A phenylalanine on a loop of the target, a CBM35 domain-containing protein from Kribbella, lay at the centre of this site, ringed by side chains from a nanobody binder. The structures and binding effects described here were estimates from a structure prediction model, presumably reasonable but never measured.

Target sequence: MSAVRVVAGLALQVFLHGWMNGSRHLYVADVGWANDYPVVRGSRVRTEAERGMLNNCRVRTGAAGASQGAVAAYIDFPDSWVQNSVYAPVAGSYTLYVGYANGTSTTGTHGVVVNGNNQGVVSYPLTGWDNWREASTSITLAAGWNTVRLTKGDSYTEVDYLESQ

Starting nanobody: QVQLVESGGGLVQAGGSLRLSCAASGSISSFDRMGWYRQAPGKQRDFLAVIDTDGGTYYADSVKGRFTISRDNAKNTAYLQMNSLKVEDTAVYYCAAARYGPSFSFYWGQGTQVTVSS

Predicted structure:
Amino acid sequence: MSAVRVVAGLALQVFLHGWMNGSRHLYVADVGWANDYPVVRGSRVRTEAERGMLNNCRVRTGAAGASQGAVAAYIDFPDSWVQNSVYAPVAGSYTLYVGYANGTSTTGTHGVVVNGNNQGVVSYPLTGWDNWREASTSITLAAGWNTVRLTKGDSYTEVDYLESQ
Amino acid sequence: QVQLVESGGGLVQAGGSLRLSCAASGSISSFDRMGWYRQAPGKQRDFLAVIDTDGGTYYADSVKGRFTISRDNAKNTAYLQMNSLKVEDTAVYYCAAARYGPSFSFYWGQGTQVTVSS
């Protein structure tokens, strides 16, 4: 059973991770708040790319092997982007993970924009279409809610999900 | 080598219409998506419209109802029909196109001037 103590302001939360193999595990982690629910740093938070905001791109359904069978596609024009909200309990450096497939003949990229600030690119080695893999890059998040936007790079790579940790 | 060439720009009075064309040259079979942008003096290049191979379209809010994008896939050509033109539509208009193949390619046209006088 997990216990969470709510304390005004910044608080150190203790999570009981329940029992495993007859023993208890205790975690101590930074805690933030999203709509009165605690969020613990170090958790991967997945957001399906096709469920975020889209501009000049669209969802492709029937993507075998993708989460929910759907992907964000056509991130190919200067105004094309997909954007998700990502919560960070504390400001700092996080790893952005992107589920993707790249069936082209070259390594692809998308631009990465956090809260309107360009933070470089995420790169996509070849996988073959419908062969979903994970790419990563480092991003800087503010405490609280952040926008993470993937923008046109040099690929028509399809995006399944975004996660931060 | 692929070039996009815009035509149909010029001077028009407010309330008038123009039709822009964007034709591809070179040895290319087709584009997957074609679109239009514009850039007024001192401003960033703004998105106007895009059209997919199957005819799906997407428009910027500022031009919905006045501008219509279309394409002729056999000619590898995109069109922008601009009606009810305003002085604020004065800009250089750029065609853009994306091609999906073994690798991704993206192309800009050279631009065509549209000037709307009051």
């Amino acid at each position: 059973m997990s216990a969470v103590r709510v304390v005004a302001g910044l608080a150190l939360q203790v999570f009981l991770h329940g029992w495993m193999n007859g023993s208890r595990h205790l975690y101590v982690a930074d805690v933030g708040w999203a709509n009165d629910y605690p969020v613990v740093r170090g958790s991967r938070v997945r957001t399906e790319a096709e469920r975020g905001m889209l501009n000049n791109c669209r969802v492709r359904t029937g993507a075998a092997g993708a989460s929910q069978g759907a992907v964000a596609a056509y991130i190919d024009f200067p105004d094309s982007w997909v954007q998700n909200s990502v919560y960070a309990p504390v400001a700092g450096s996080y790893t952005l993970y992107v589920g993707y497939a790249n069936g082209t003949s070259t390594t692809g990229t998308h631009g990465v924009v956090v809260n309107g600030n360009n933070q470089g690119v995420v790169s996509y080695p070849l996988t073959g279409w419908d062969n979903w893999r994970e790419a990563s890059t480092s991003i800087t998040l503010a405490a609280g809610w952040n926008t993470v936007r993937l923008t046109k790079g040099d690929s028509y790579t399809e995006v399944d999900y975004l996660e931060s940790q | 080598q692929v070039q996009l060439v815009e035509s149909g720009g010029g001077l028009v009075q407010a309330g008038g219409s123009l039709r822009l064309s964007c034709a591809a040259s070179g040895s290319i079979s087709s584009f997957d998506r074609m679109g239009w942008y514009r850039q007024a003096p001192g401003k960033q290049r703004d998105f106007l419209a895009v059209i997919d191979t199957d005819g799906g379209t997407y428009y910027a809010d500022s031009v919905k109802g006045r501008f219509t994008i279309s394409r002729d896939n056999a000619k590898n050509t995109a069109y922008l029909q601009m009606n009810s033109l305003k002085v604020e539509d004065t800009a250089v208009y750029y065609c853009a196109a994306a091609r999906y193949g073994p690798s991704f390619s993206f192309y800009w046209g050279q631009g065509t001037q549209v000037t709307v006088s009051s």

That residue, target Phe77, met binder Arg33, Tyr37, Val50, Ala98 and Phe106 (numbered sequentially, not by an antibody scheme). Each variant was built on the baseline, the best design up to that point.

The first mutation, A98F, enlarged a CDR3 alanine that rested against target Phe77. Predicted binding was greatly reduced. The nanobody could no longer be placed reliably, perhaps because the ring had no room among its neighbours.

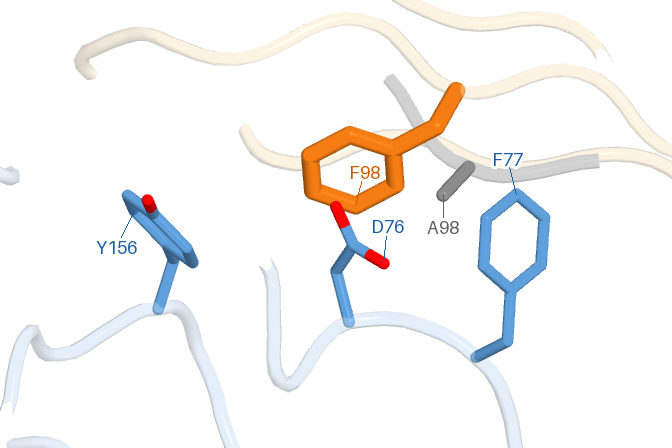
A98F is shown with target Asp76, Phe77 and Tyr156, the old side chain in gray, the new one in orange and the target residues in blue. Dashes in these pictures mark polar contacts in a single prediction; only those that persist from model to model count as bonds in the text.

R33L replaced a CDR1 arginine that formed a salt bridge with target Asp76, hydrogen-bonded to target Asn56 and the Tyr74 backbone, and lay against target Tyr74 and Phe77. The variant came out far behind in the prediction, with no convincing complex. Leucine's side chain offers neither charge nor hydrogen bonds, which probably explained the loss.

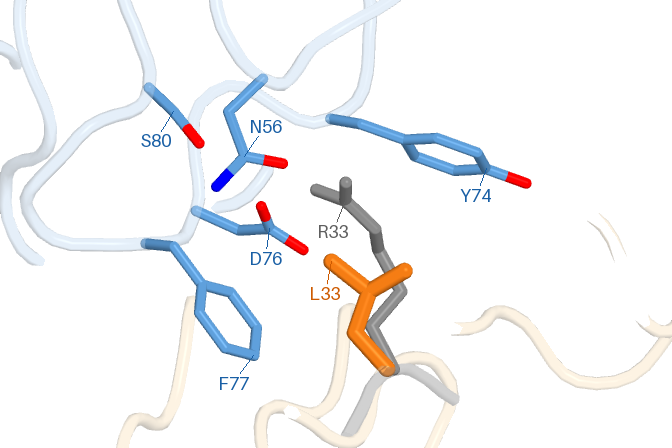
R33L is shown with target Asn56, Tyr74, Asp76 and Phe77.

R33Y and M34Y changed the same arginine and its neighbour, which only grazed target Phe77. Predicted binding was much weaker, and the docking was uncertain. Tyrosine can donate a hydrogen bond but cannot form the salt bridge, a likely cost, although M34Y may have contributed.

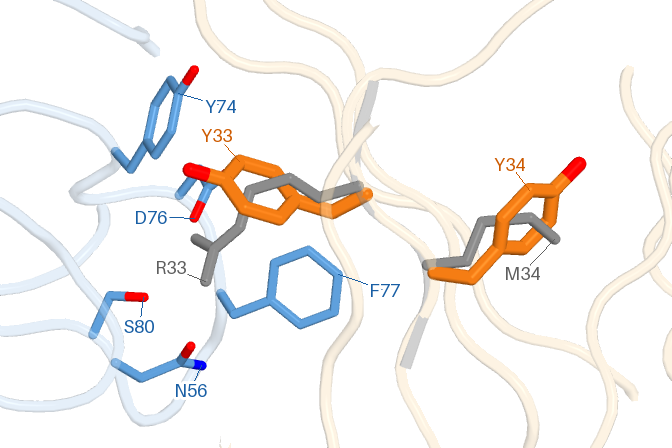
R33Y and M34Y appear with target Asn56, Tyr74, Asp76 and Phe77.

In CDR3, A97F altered an alanine that brushed target Phe77, and G101V a glycine whose backbone hydrogen-bonded to target Tyr156. This variant was predicted to bind more weakly. Neither new residue held a lasting contact, binder Ala98 left target Phe77, and binder Pro102 lost its bonds to target Ser105. Either bulkier residue could have reshaped the loop.

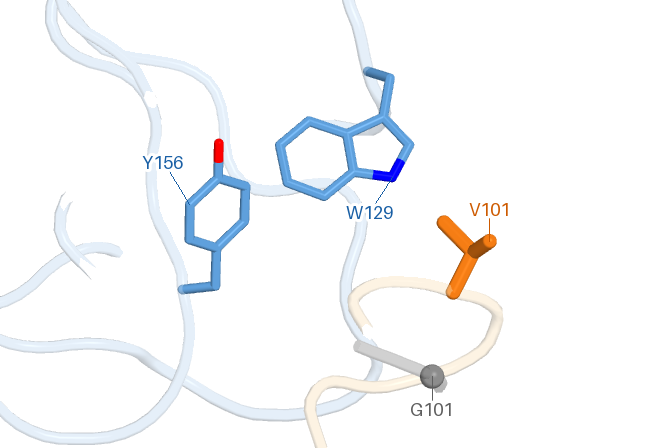
G101V is shown with target Trp129 and Tyr156.

G35H gave a side chain to a CDR1 glycine that scarcely reached target Phe77. Predicted binding was sharply reduced. No dependable arrangement emerged, possibly because histidine crowded the space that the target's ring needed.

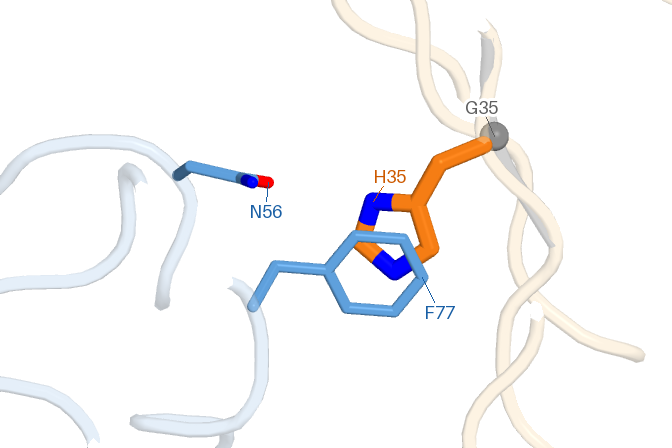
G35H appears with target Asn56 and Phe77.

The next variant paired G56Y, at a CDR2 glycine without a stable contact, with S103Q, at a CDR3 serine that skimmed target Thr104, Ser105, Thr106 and Tyr156. Predicted binding was improved, and both mutations entered the baseline. The tyrosine lay against target Arg58 and the glutamine against target Thr106. Longer side chains seemed to reach unused surface, though their separate contributions were unknown.

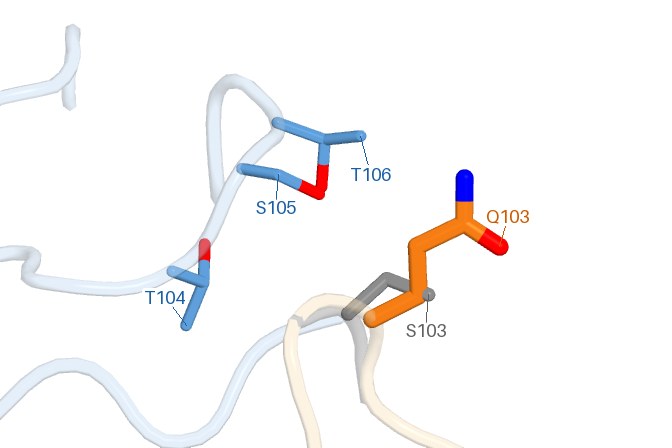
S103Q is shown with target Thr104, Ser105 and Thr106.

A98F was then combined with Y100R. The alanine touched target Phe77, while the tyrosine contacted target Tyr74 and Tyr156 and hydrogen-bonded to target Asp76. The pair came out ahead in the prediction and was carried forward. Binder Phe98 now met target Asp76, Phe77 and Tyr156, and binder Arg100 lay along target Tyr156 with a salt bridge to target Glu158. Because the new ring shared two partners with the old tyrosine, removing that tyrosine may have supplied the room A98F had lacked before. A mutation's effect can depend on its neighbours.

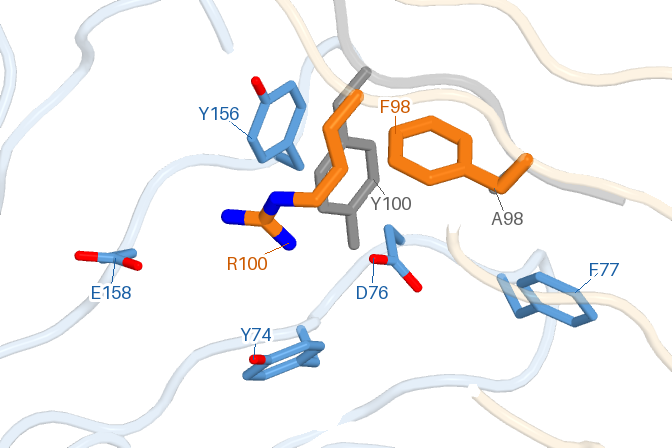
Y100R and A98F appear with target Tyr74, Asp76, Phe77, Tyr156 and Glu158.

Y58K exchanged a CDR2 tyrosine that covered target Asn55 and Asn56 and hydrogen-bonded to the former. The variant was far inferior by the computed score. Lysine kept only the contact with target Asn56, suggesting that a flexible chain substituted poorly for a flat ring. Binder Arg100 also came near target Arg60, a possible source of repulsion.

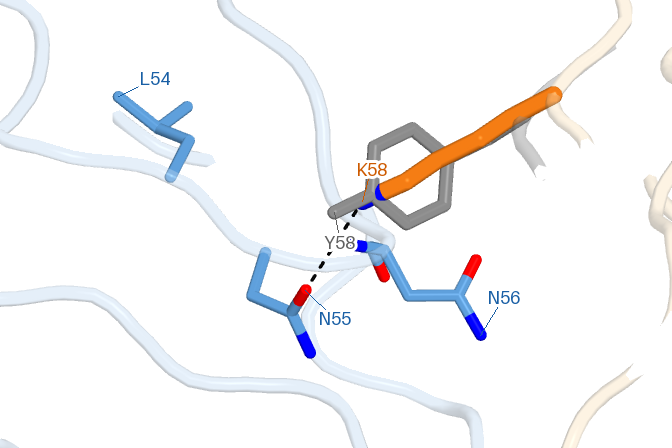
Y58K is shown with target Leu54, Asn55 and Asn56.

Y58K was also tried with F106Y, at a CDR3 phenylalanine lying against target Phe77 and Pro78. Predicted binding was again much weaker. This time the lysine hydrogen-bonded to target Asn55, and the new tyrosine added contact with target Asp76. However, binder Arg33 and Gly101 each lost a hydrogen bond, and the like charges again drew close. The missing ring at binder position 58 was a plausible shared cause.

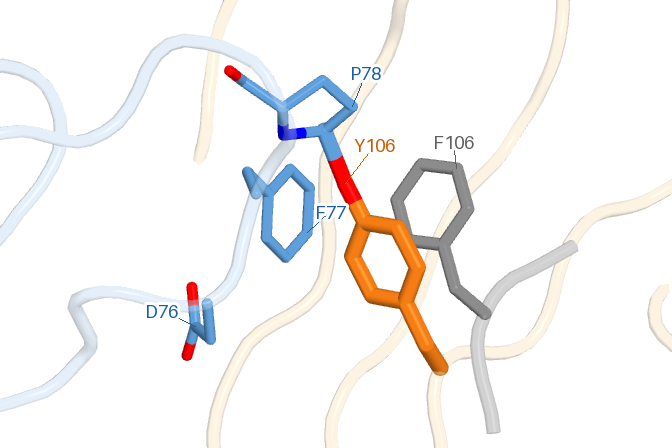
F106Y appears with target Asp76, Phe77 and Pro78.

R33W and F106A replaced the arginine paired with target Asp76 and the ring covering target Phe77 and Pro78. The result was predicted to bind far more weakly, without a trustworthy binding position. Losing either the charge or the nonpolar cover could have been responsible.

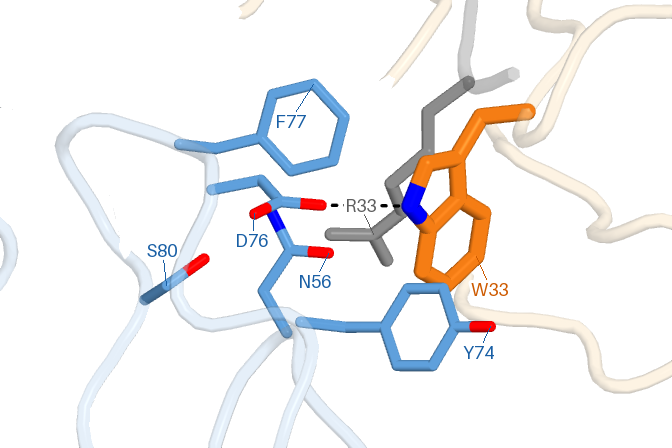
R33W is shown with target Asn56, Tyr74, Asp76 and Phe77.

A97K changed an alanine that now had no regular target contact, while R100Q changed the arginine engaging target Tyr156 and Glu158. Predicted binding was greatly reduced, and the complex was poorly defined. Glutamine gave up a charge near an acidic residue, and lysine may have disturbed the base of CDR3.

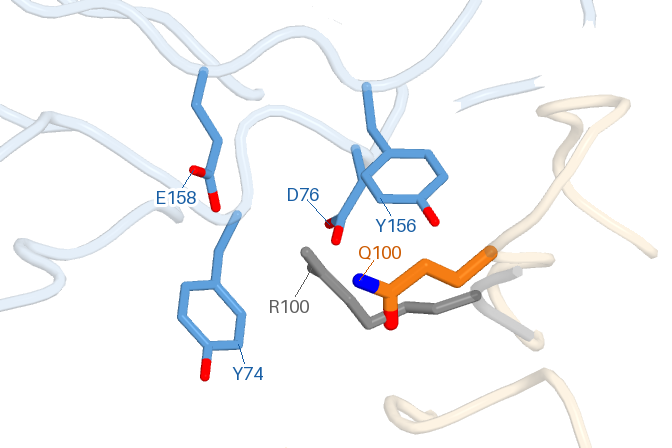
R100Q appears with target Tyr74, Asp76, Tyr156 and Glu158.

D54T, at a CDR2 aspartate salt-bridged to target Arg58, came with F106A, at the ring beside target Phe77 and Pro78. This variant fell far behind in the prediction and could not be docked with confidence. Both variants containing F106A had now behaved alike, which cast suspicion on the alanine without isolating it.

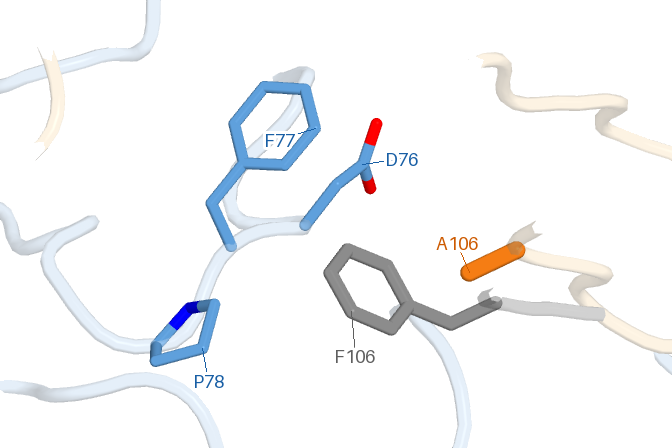
F106A is shown with target Asp76, Phe77 and Pro78.

P102E substituted the CDR3 proline whose backbone hydrogen-bonded to target Ser105. Predicted binding was far weaker. The glutamate merely brushed target Tyr156, binder Arg100 lost its salt bridge, and binder Phe104 parted from target Thr104. Proline restricts the backbone, so it had probably held the loop in a shape that served several contacts.

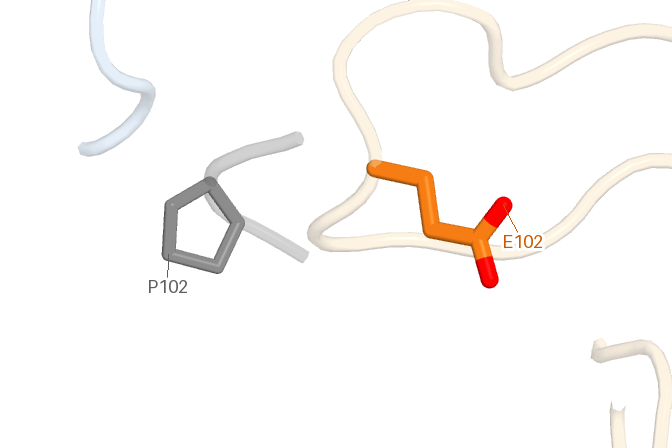
P102E is shown in close-up.

D54Q and R100E altered the binder's salt-bridge partners for target Arg58 and Glu158, respectively. By the computed score the variant was greatly inferior, and no reliable complex was found. One charge pair had been removed and the other made potentially repulsive, and either change could have mattered.

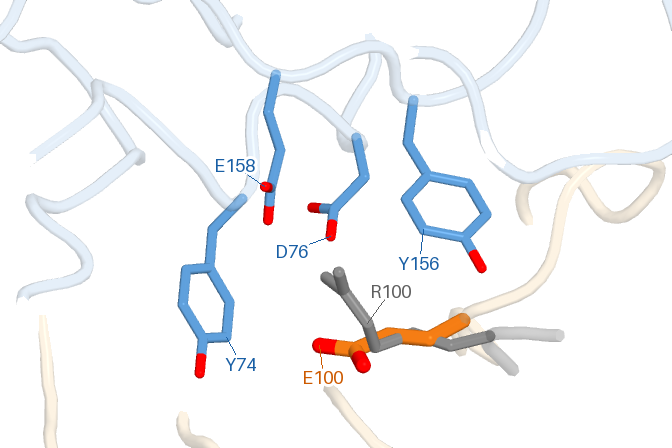
R100E appears with target Tyr74, Asp76, Tyr156 and Glu158.

F104Y added a hydroxyl to a CDR3 ring that touched target Thr104, Ser155 and Tyr156. The variant was predicted to bind more tightly and became the baseline. The tyrosine hydrogen-bonded to the backbone of target Asp76 and nestled against target Asp76, Lys152, Ser155 and Tyr156. This anchoring apparently outweighed two losses, the bond from binder Arg33 to the backbone of target Asn56 and the salt bridge from binder Arg100 to target Glu158.

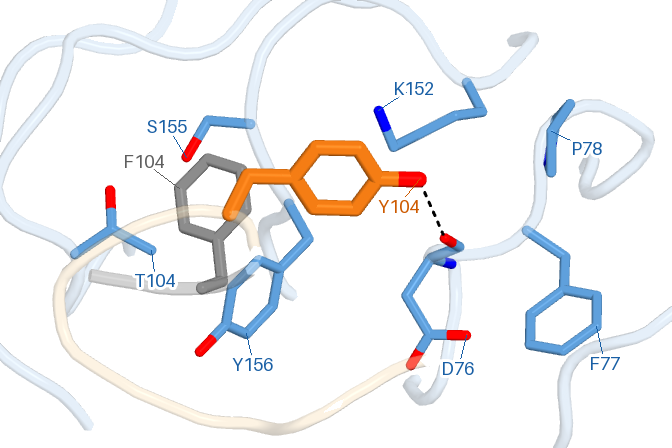
F104Y is shown with target Asp76, Thr104, Lys152, Ser155 and Tyr156.

P102Y put an aromatic residue in place of the proline bonded to target Ser105. Predicted binding was reduced. The tyrosine found no steady partner, and the backbone bonds disappeared. As with glutamate, a change in loop shape was the likely cause.

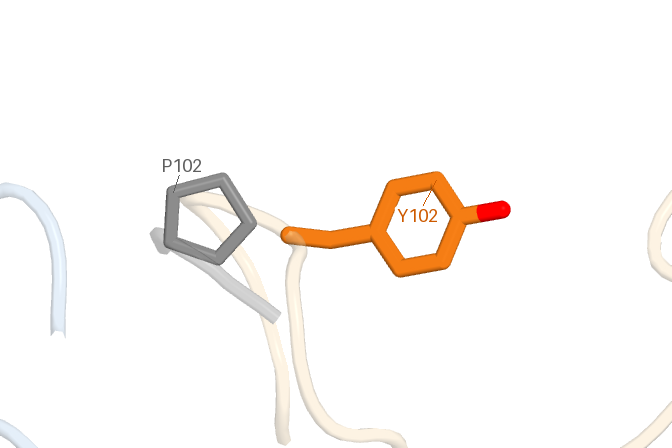
P102Y is shown in close-up.

G101F and F106V changed the glycine bonded to target Tyr156 and the phenylalanine against target Phe77 and Pro78. Predicted binding was much weaker, leaving the nanobody's placement in doubt. The loop may have needed glycine's backbone freedom, or valine may have been too short to replace the ring.

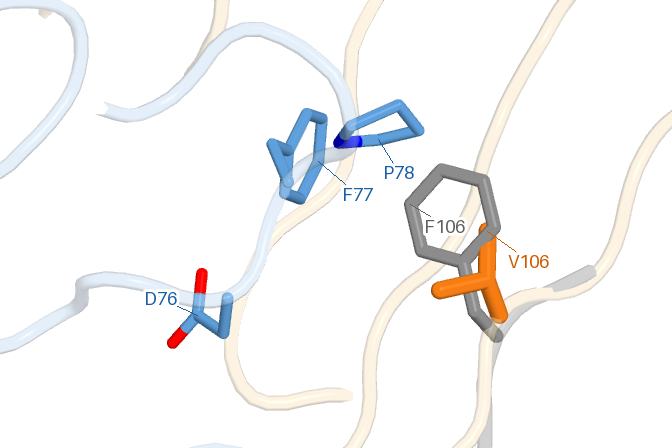
F106V appears with target Asp76, Phe77 and Pro78.

G35T, at the glycine just within reach of target Phe77, was paired with F98I, at the ring contacting target Asp76, Phe77 and Tyr156. The variant came out far behind in the prediction. Both new residues touched target Phe77, but isoleucine missed target Tyr156, and binder Arg33, Tyr37 and Tyr58 each lost an interaction. Crowding by threonine or loss of the ring may have shifted the interface.

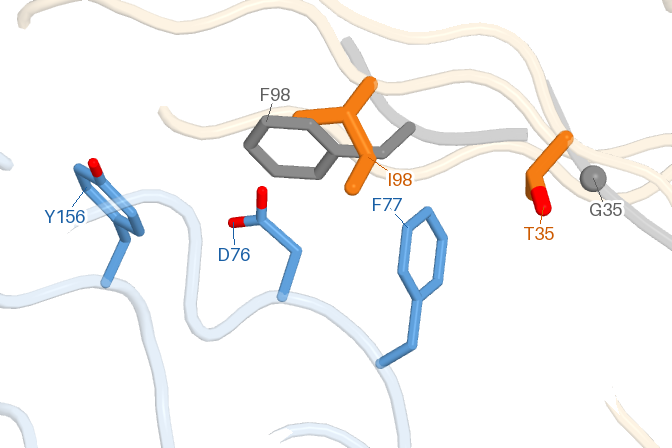
F98I and G35T are shown with target Asp76, Phe77 and Tyr156.

The best design overall carried G56Y, A98F, Y100R, S103Q and F104Y. It was predicted to bind far more tightly than the starting nanobody, through a confidently modelled interface.

Final nanobody: QVQLVESGGGLVQAGGSLRLSCAASGSISSFDRMGWYRQAPGKQRDFLAVIDTDGYTYYADSVKGRFTISRDNAKNTAYLQMNSLKVEDTAVYYCAAFRRGPQYSFYWGQGTQVTVSS

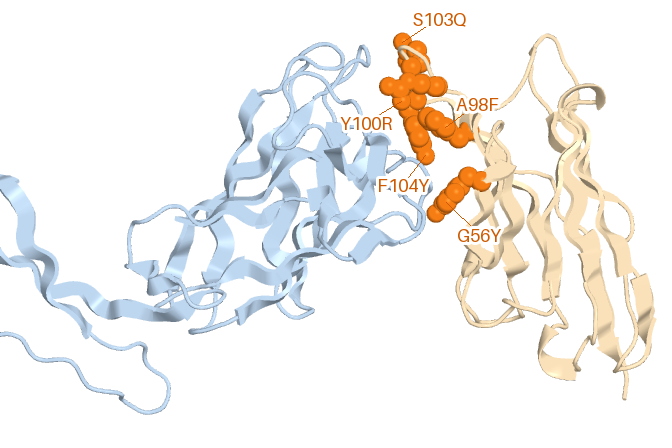
The whole final complex is shown with the target in pale blue, the binder in pale orange and the side chains that differ from the start as orange spheres.

The predictions favored a binder that enclosed target Phe77 and Pro78 with aromatic and nonpolar side chains, here Tyr37, Val50, Phe98, Phe106 and Trp108, while binder Arg33 supplied a positive charge for target Asp76. In CDR2, they favored Tyr58 over target Asn55 and Asn56, and the best design surrounded target Arg58 with binder Asp52, Asp54 and Tyr56. In CDR3, they favored Phe98 accompanied by Arg100, an intact Gly101 and Pro102 for backbone hydrogen bonds, and Tyr104 reaching the backbone of target Asp76, with polar Gln103 bonding to target Ser105.

The clearest changes to avoid in the binder were leucine at 33, histidine at 35, lysine at 58, replacement of Pro102, and Phe98 added alone to the starting design. Shrinking Phe106, enlarging Ala97 or Gly101, and removing the charge of Asp54 or Arg100 also accompanied weaker predicted binding, although each was tried only alongside another mutation.